# Nanobody substitutions against a bacterial TolC family protein

The target is a bacterial TolC family protein.

Target sequence: LGYERSKLNKINAEITKQQTDINLQQNIYQSYTNAKAALLRFNASNKSVEASQKAYDFAAKRYEAGLSNTLDLITNQNNLLRTKLDRLNNQFDYIFRIKLLEFYKGQGIKL

Starting nanobody, numbered sequentially along the chain: QVQLQESGGGLVQPGGSLRLSCAASGTDFSANVMGWYRQAPGKERELVASIGPRGWALYAESVEGRFTISRDNVKNTLYLQMNSLKPEDTAMYYCRDDDTNSWGQGTQVTVSS

Co-folded model of the target and the binder:
Amino acid sequence: LGYERSKLNKINAEITKQQTDINLQQNIYQSYTNAKAALLRFNASNKSVEASQKAYDFAAKRYEAGLSNTLDLITNQNNLLRTKLDRLNNQFDYIFRIKLLEFYKGQGIKL
Amino acid sequence: QVQLQESGGGLVQPGGSLRLSCAASGTDFSANVMGWYRQAPGKERELVASIGPRGWALYAESVEGRFTISRDNVKNTLYLQMNSLKPEDTAMYYCRDDDTNSWGQGTQVTVSS
Repeated sequence: LGYERSKLNKINAEITKQQTDINLQQNIYQSYTNAKAALLRFNASNKSVEASQKAYDFAAKRYEAGLSNTLDLITNQNNLLRTKLDRLNNQFDYIFRIKLLEFYKGQGIKL
Repeated sequence: QVQLQESGGGLVQPGGSLRLSCAASGTDFSANVMGWYRQAPGKERELVASIGPRGWALYAESVEGRFTISRDNVKNTLYLQMNSLKPEDTAMYYCRDDDTNSWGQGTQVTVSS
């Protein structure tokens, strides 16, 4: 009875460790995936700012030439501001994600 | 004052290699996220590669497998090894300390035949 209980306790401890290791690896992989996605979103937002800037520049030229109204100009200006704010948020998120990933590297864990 | 100075740019043929360096001062370089950005004419700056304080690196898909970012925390120097260069890699390359929002002056990389 004592031998069998000790053997079961050892088996249970090994199962618990395996589950803990699996959960940690899943968290690390999720953090890596999140960091890659954040980098991709930040670069995509750079392209959105570029497109919105060109649209605003065109709207400004039309307004200066008397070919459009103030609503068209303000609409393009607000869209440009929105894309710049989105980019700022995406930049902050990417920095946060790489630093979170670095936390796992400090624990000696690699992907 | 944070100061970042890039070097190592130049003219190179397609398929060639360059190694960029960025010397940093006035910052806690070893604690900060560092990045290489590039800007082609008429475009916004884009993040090409990023490296954390402990060396975890991330790359844009367009350069993954060809570029390698690294850092020397003793010399406070950031590196970008660029291999298999393509004409679309032509841009001004900037070093940035992402924690302090500080930029270098940039170094030109031109890939043409």

Every structure, and every gain, loss or tie described here, is a computational estimate rather than a measurement.

## CDR2 and the surrounding contacts

Leu58→Ile, in the binder's CDR2, is expected to leave affinity essentially unchanged. Leucine rests against the target's Tyr32, Ala35, Lys36 and Ile98, and isoleucine trades Lys36 for Leu39. Either branched hydrocarbon seems to suit this largely nonpolar patch. The starting design remains the incumbent, the best so far.

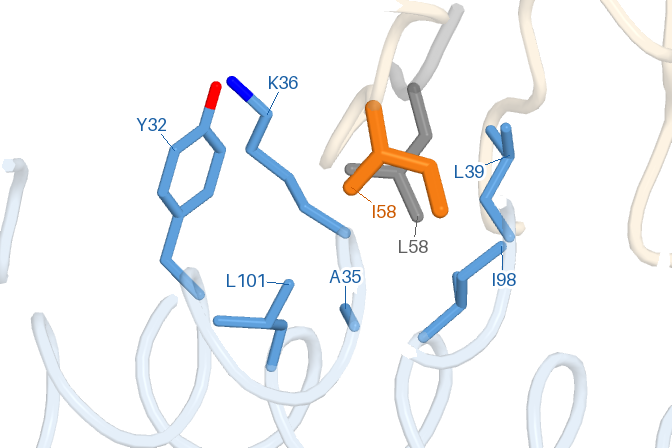
Leu58→Ile, with the old side chain in gray, the new one in orange, and target residues including Tyr32, Ala35, Lys36, Leu39 and Ile98 in blue. Throughout, dashed lines are the polar contacts of just the one model drawn; the text counts only contacts that most of the models share.

Ser50→Leu + Gly55→His + Arg96→Gln gives a much poorer predicted binder. The design has no reliable placement on the target. Leucine cannot make Ser50's hydrogen bond to the target's Tyr94, while Gly55 and Arg96 had only marginal contacts. Losing that bond may matter, but the three effects cannot be separated.

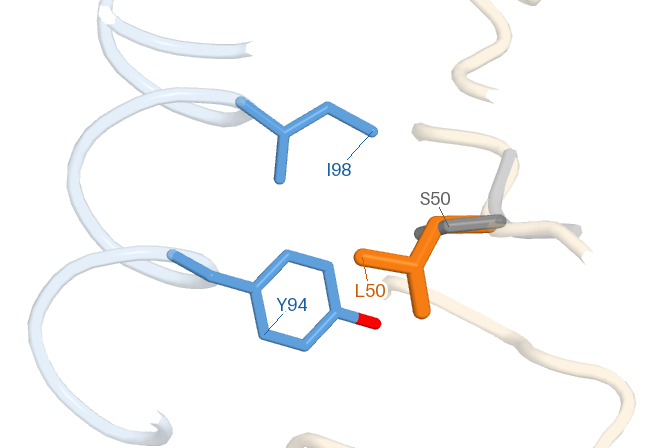
Ser50→Leu, overlaid on the earlier pose, beside the target's Tyr94 and Ile98.

Ile51→Leu + Arg54→Trp + Gly55→Lys + Asn101→Ser is computed to be unfavorable, and its binding geometry is uncertain. Of the replaced residues, only Arg54 is well engaged, hydrogen bonding with the target's Glu102 and lying against Lys105 and Gly106. A rigid indole there, or a lysine close to Lys105, could disturb the loop's fit.

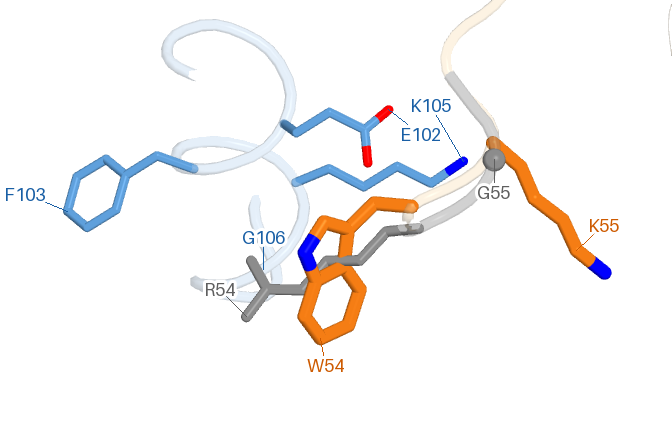
Arg54→Trp and Gly55→Lys near the target's Glu102, Phe103, Lys105 and Gly106.

Ser50→Glu + Leu58→Lys + Arg96→Gly + Asp99→Glu is expected to reduce affinity sharply. No dependable complex emerges. The design puts charges where the binder meets the target's Tyr94 and the nonpolar patch around Ala35, and lengthens the acid that pairs with the target's Lys99. Burying those new charges is a plausible cost.

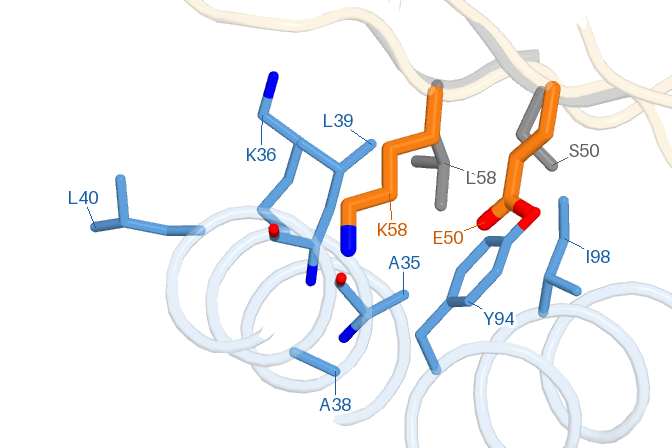
Leu58→Lys and Ser50→Glu, overlaid on the earlier pose, with the target's Ala35, Lys36, Leu39, Tyr94 and Ile98.

Tyr59→Asn is computed to be neutral. Both residues hydrogen bond to the target's Lys36 through the binder's backbone, which probably explains why the ring is dispensable. The binder's Arg54 loses touch with the target's Lys105 at no evident cost, and the incumbent stays.

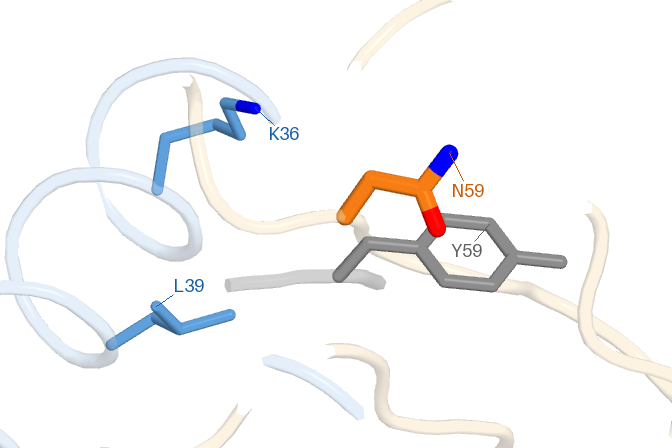
Tyr59→Asn beside the target's Lys36 and Leu39.

Leu58→Ala yields a poorer predicted binder, whose position on the target is unresolved. A methyl group presumably cannot span the target's Tyr32, Ala35, Lys36 and Ile98 as leucine does. Together with the isoleucine result, this suggests that the patch needs nonpolar bulk but tolerates different shapes.

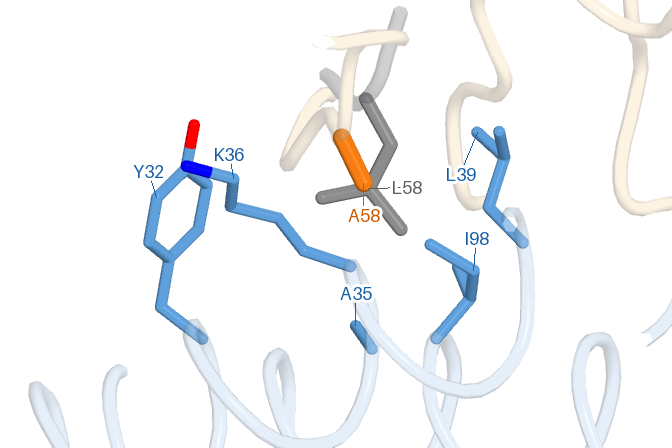
Leu58→Ala among the target's Tyr32, Ala35, Lys36, Leu39 and Ile98.

Trp56→Val is expected to enhance affinity. Tryptophan touches the target's Tyr32, Leu101, Glu102, Lys105 and Leu111, whereas valine keeps only Leu101 and Glu102, including the backbone hydrogen bond to the latter. Nearby, the binder's Gly55 gains a backbone bond to Glu102, Pro53 moves from Glu102 to the target's Lys99, and Leu58 reaches Leu39. The smaller side chain may let CDR2 seat better. This design becomes the incumbent.

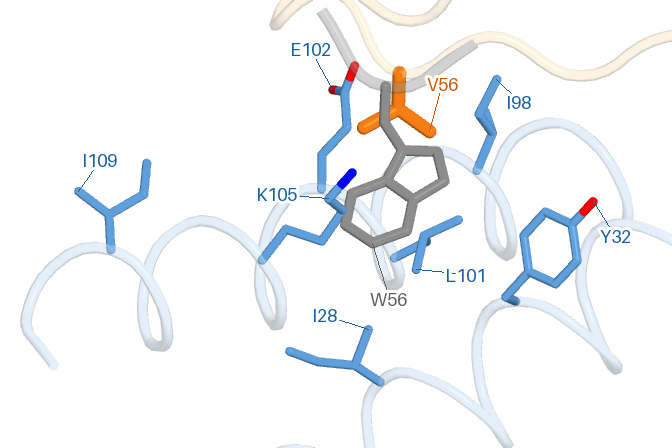
Trp56→Val with the target's Tyr32, Ile98, Leu101, Glu102 and Lys105.

Leu58→Ile, now alongside Val56, makes no appreciable difference to predicted affinity. Isoleucine keeps leucine's contacts with the target's Tyr32, Ala35, Leu39 and Ile98 and adds Lys36, while the binder's Pro53 slips off the target's Lys99. The isomers again look interchangeable, and leucine is retained.

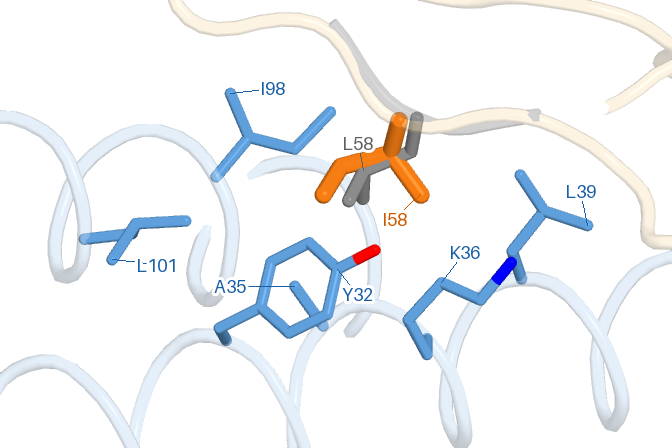
Leu58→Ile against the target's Tyr32, Ala35, Lys36, Leu39 and Ile98.

## CDR3 and the helix bearing Gln91 and Tyr94

Asp98→Leu, in CDR3, is computed to be unfavorable. Aspartate hydrogen bonds to the target's Tyr94 and lies against both Tyr94 and Ile95. Leucine keeps the Tyr94 packing and a backbone bond to the target's Gln91 but loses the rest, and the binder's Asn101 also loses its bond to Gln91. Leucine apparently gives up polar contacts without reaching any new surface in return.

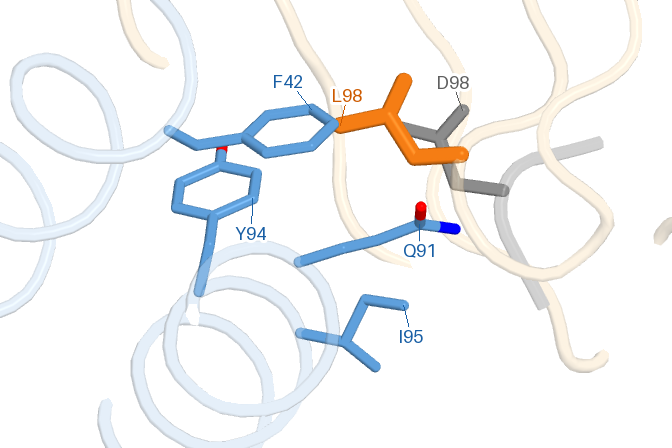
Asp98→Leu near the target's Phe42, Gln91, Tyr94 and Ile95.

With Asn101→Leu, predicted affinity holds about level. Asparagine's hydrogen bond to the target's Gln91 disappears, and leucine only grazes Leu88 and Gln91. Some packing by the binder's Pro53, Leu58 and Asp98 also lapses. The bond seems to be worth little here, and the incumbent is unchanged.

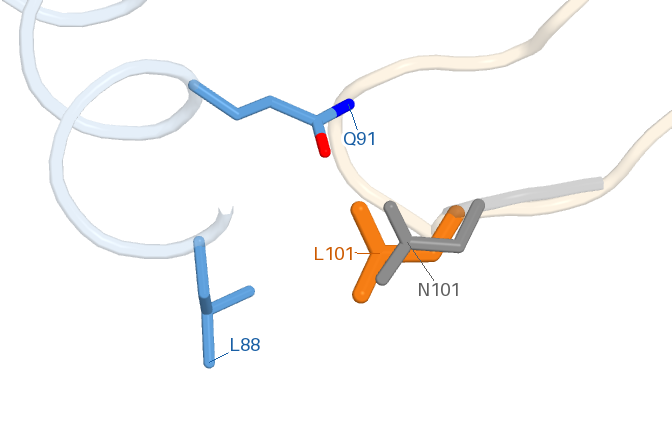
Asn101→Leu beside the target's Leu88 and Gln91.

Val56→Tyr + Leu58→Tyr + Asp98→Arg + Asp99→Lys is a far poorer predicted binder, with no trustworthy docking arrangement. Two rings replace compact CDR2 side chains, and two CDR3 acids turn basic. The former salt bridge to the target's Lys99 would become a pairing of like charges. Repulsion and crowding are both possible causes.

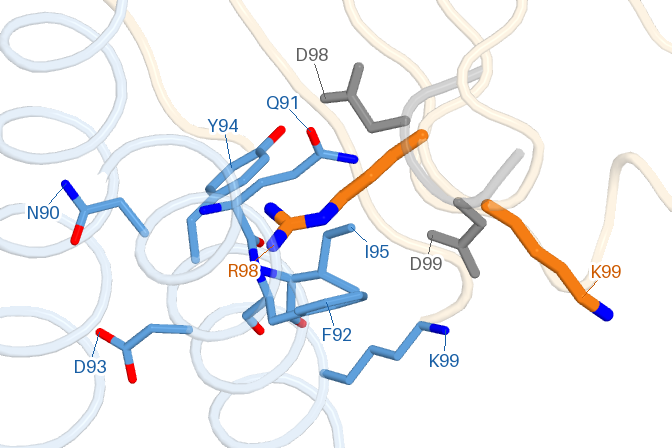
Asp98→Arg and Asp99→Lys, overlaid on the earlier pose, facing the target's Gln91, Tyr94, Ile95 and Lys99.

## Across CDR2, CDR3 and the framework

Gly52→Leu is expected to reduce affinity substantially. Glycine sits just off the target's Ile98 and Glu102. Leucine presses on the target's Leu101 and Glu102, and the whole binder shifts. Framework residues Lys43 and Glu44 find new partners, but the binder's Val33 and Ser50 no longer lie against the target's Lys99 and Tyr94, respectively. There is probably too little room here for a large side chain.

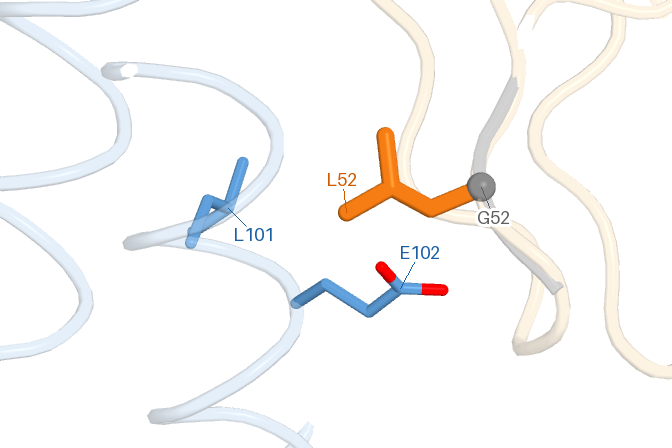
Gly52→Leu, with the old binder overlaid on the new pose, at the target's Leu101 and Glu102.

Tyr59→His + Arg96→Phe + Asp99→Tyr is computed to be favorable. His59 makes a backbone hydrogen bond to the target's Lys36, which Tyr59 only skims in the incumbent. Phe96 remains peripheral, and Tyr99 gives up the salt bridge to the target's Lys99 without finding a stable partner. In the framework, Glu44 gains a salt bridge to the target's Arg87 and Arg45 a backbone bond to Asn46, although the binder's Ser50 loses its hold on Tyr94. These mixed changes single out no substitution, and all three enter the new incumbent.

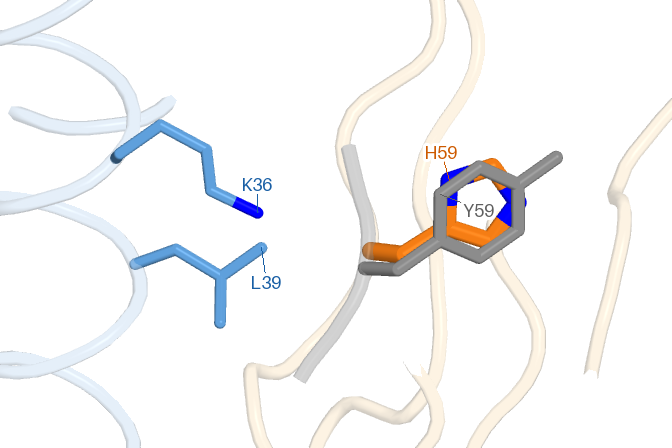
Tyr59→His next to the target's Lys36 and Leu39.

Asn101→Leu, in this background, gives a poorer predicted binder. Neither side chain touches the target consistently, so the contacts do not explain the loss. Asparagine stays.

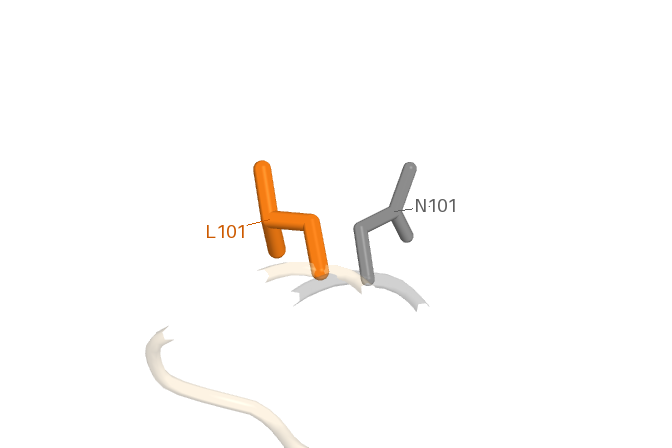
Asn101→Leu, with no target residue close enough to be drawn.

Leu58→Ile + Asp98→Tyr + Tyr99→Asp + Asn101→Leu is expected to enhance affinity. The binder shifts, and Tyr98 spreads across the target's Leu39, Phe42, Tyr94 and Ile95, where aspartate had offered a hydrogen bond to Tyr94 and contact with Ile95. Tyr98 and the restored Asp99 both make backbone bonds to the target's Gln91. The binder's Leu101 now lies on Phe42 and Gln91, while Ile58 exchanges the target's Ile98 for Lys36 and Leu39. Framework Tyr37 moves from Phe42 to a hydrogen bond with the target's Asn43.

A shared nonpolar cluster around Phe42 could explain why leucine at 101 fits in this combination, though no single substitution can be credited. All four are carried forward as the incumbent.

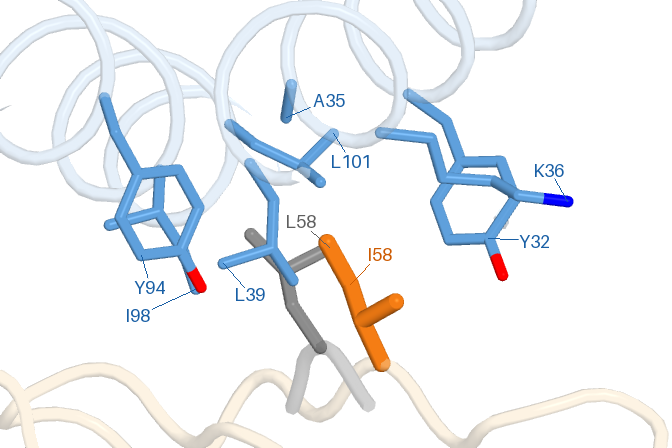
Leu58→Ile with the target's Tyr32, Ala35, Lys36, Leu39 and Ile98.

Gly55→Trp + Val56→Tyr + Ile58→Glu + Tyr98→Leu is computed to be strongly unfavorable. Trp55 adds packing on the target's Glu102 and Lys105, and Tyr56 reaches Tyr32 and Ile98 while leaving Lys105. Glu58 forms a salt bridge with the target's Lys36 but abandons Tyr32, Ala35 and Leu39, and Leu98 loses Leu39 and Phe42. The binder's Asp99 regains its salt bridge to the target's Lys99. The added rings and ion pairs apparently fail to make up for the nonpolar cover lost around Leu39.

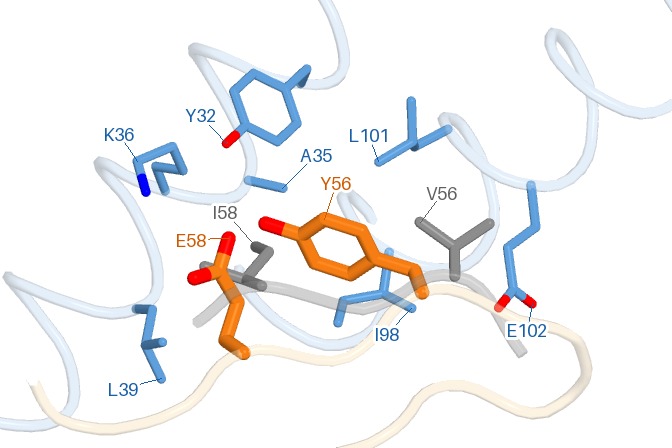
Val56→Tyr and Ile58→Glu among the target's Tyr32, Ala35, Lys36, Leu39, Ile98, Leu101 and Glu102.

Gly52→Trp leaves a much poorer predicted binder that cannot be placed with any assurance. The indole would have to fit where glycine approaches the target's Ile98 and Glu102. As with leucine at this position, crowding is the likely explanation.

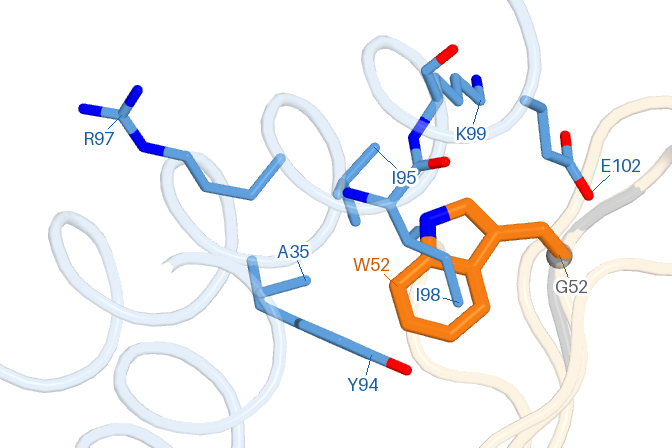
Gly52→Trp, overlaid on the earlier pose, near the target's Tyr94, Ile95, Ile98, Lys99 and Glu102.

## The assembled interface

The best design carries Trp56→Val + Leu58→Ile + Tyr59→His + Arg96→Phe + Asp98→Tyr + Asn101→Leu. It is a far better predicted binder than the starting nanobody, and its interface is modelled with confidence.

Final sequence: QVQLQESGGGLVQPGGSLRLSCAASGTDFSANVMGWYRQAPGKERELVASIGPRGVAIHAESVEGRFTISRDNVKNTLYLQMNSLKPEDTAMYYCFDYDTLSWGQGTQVTVSS

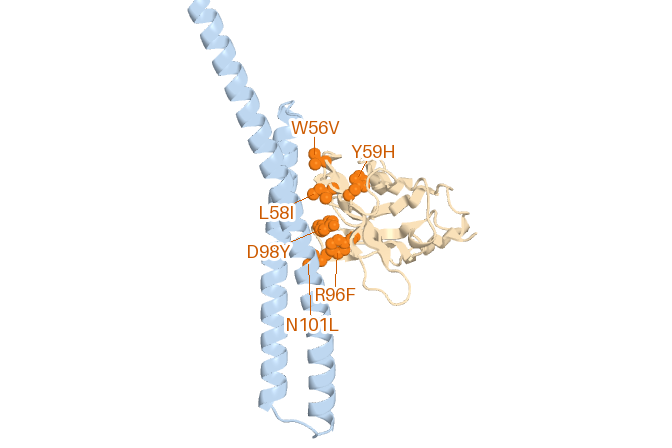
The whole final complex, with the target in pale blue, the binder in pale orange, and side chains that differ from the start as orange spheres.

## What this target wants

The predictions favor nonpolar cover across the target's helices. Binder position 58 needs leucine or isoleucine against the target's Tyr32, Ala35 and Leu39. In CDR3, the favored arrangement gathers the binder's Phe96, Tyr98 and Leu101 around the target's Phe42, with Tyr98 extending to Leu39, Tyr94 and Ile95. These arrive in combinations, and leucine at 101 brings no predicted gain alone. The binder's Val33 and Leu47, present from the start, add further nonpolar packing.

Near the target's Glu102, the predictions favor a compact CDR2, with glycine at 52, valine at 56, and backbone hydrogen bonds from positions 54 to 56. Glycine at 55 also looks prudent, although it is only ever replaced alongside other residues. Polar support comes from the binder's Ser50 to the target's Tyr94, from Tyr37 to Asn43, from Glu44 to Lys47, and from the CDR3 backbone to Gln91. Position 59 appears tolerant.

The models argue against bulk at binder position 52, alanine at 58 and leucine at 98. Charges at 50 or 58, and basic residues at 98 and 99, appear only in unfavorable combinations and warrant caution. Extra contacts or salt bridges do not by themselves improve predicted affinity, which seems to depend more on keeping CDR2 seated and the nonpolar surface covered.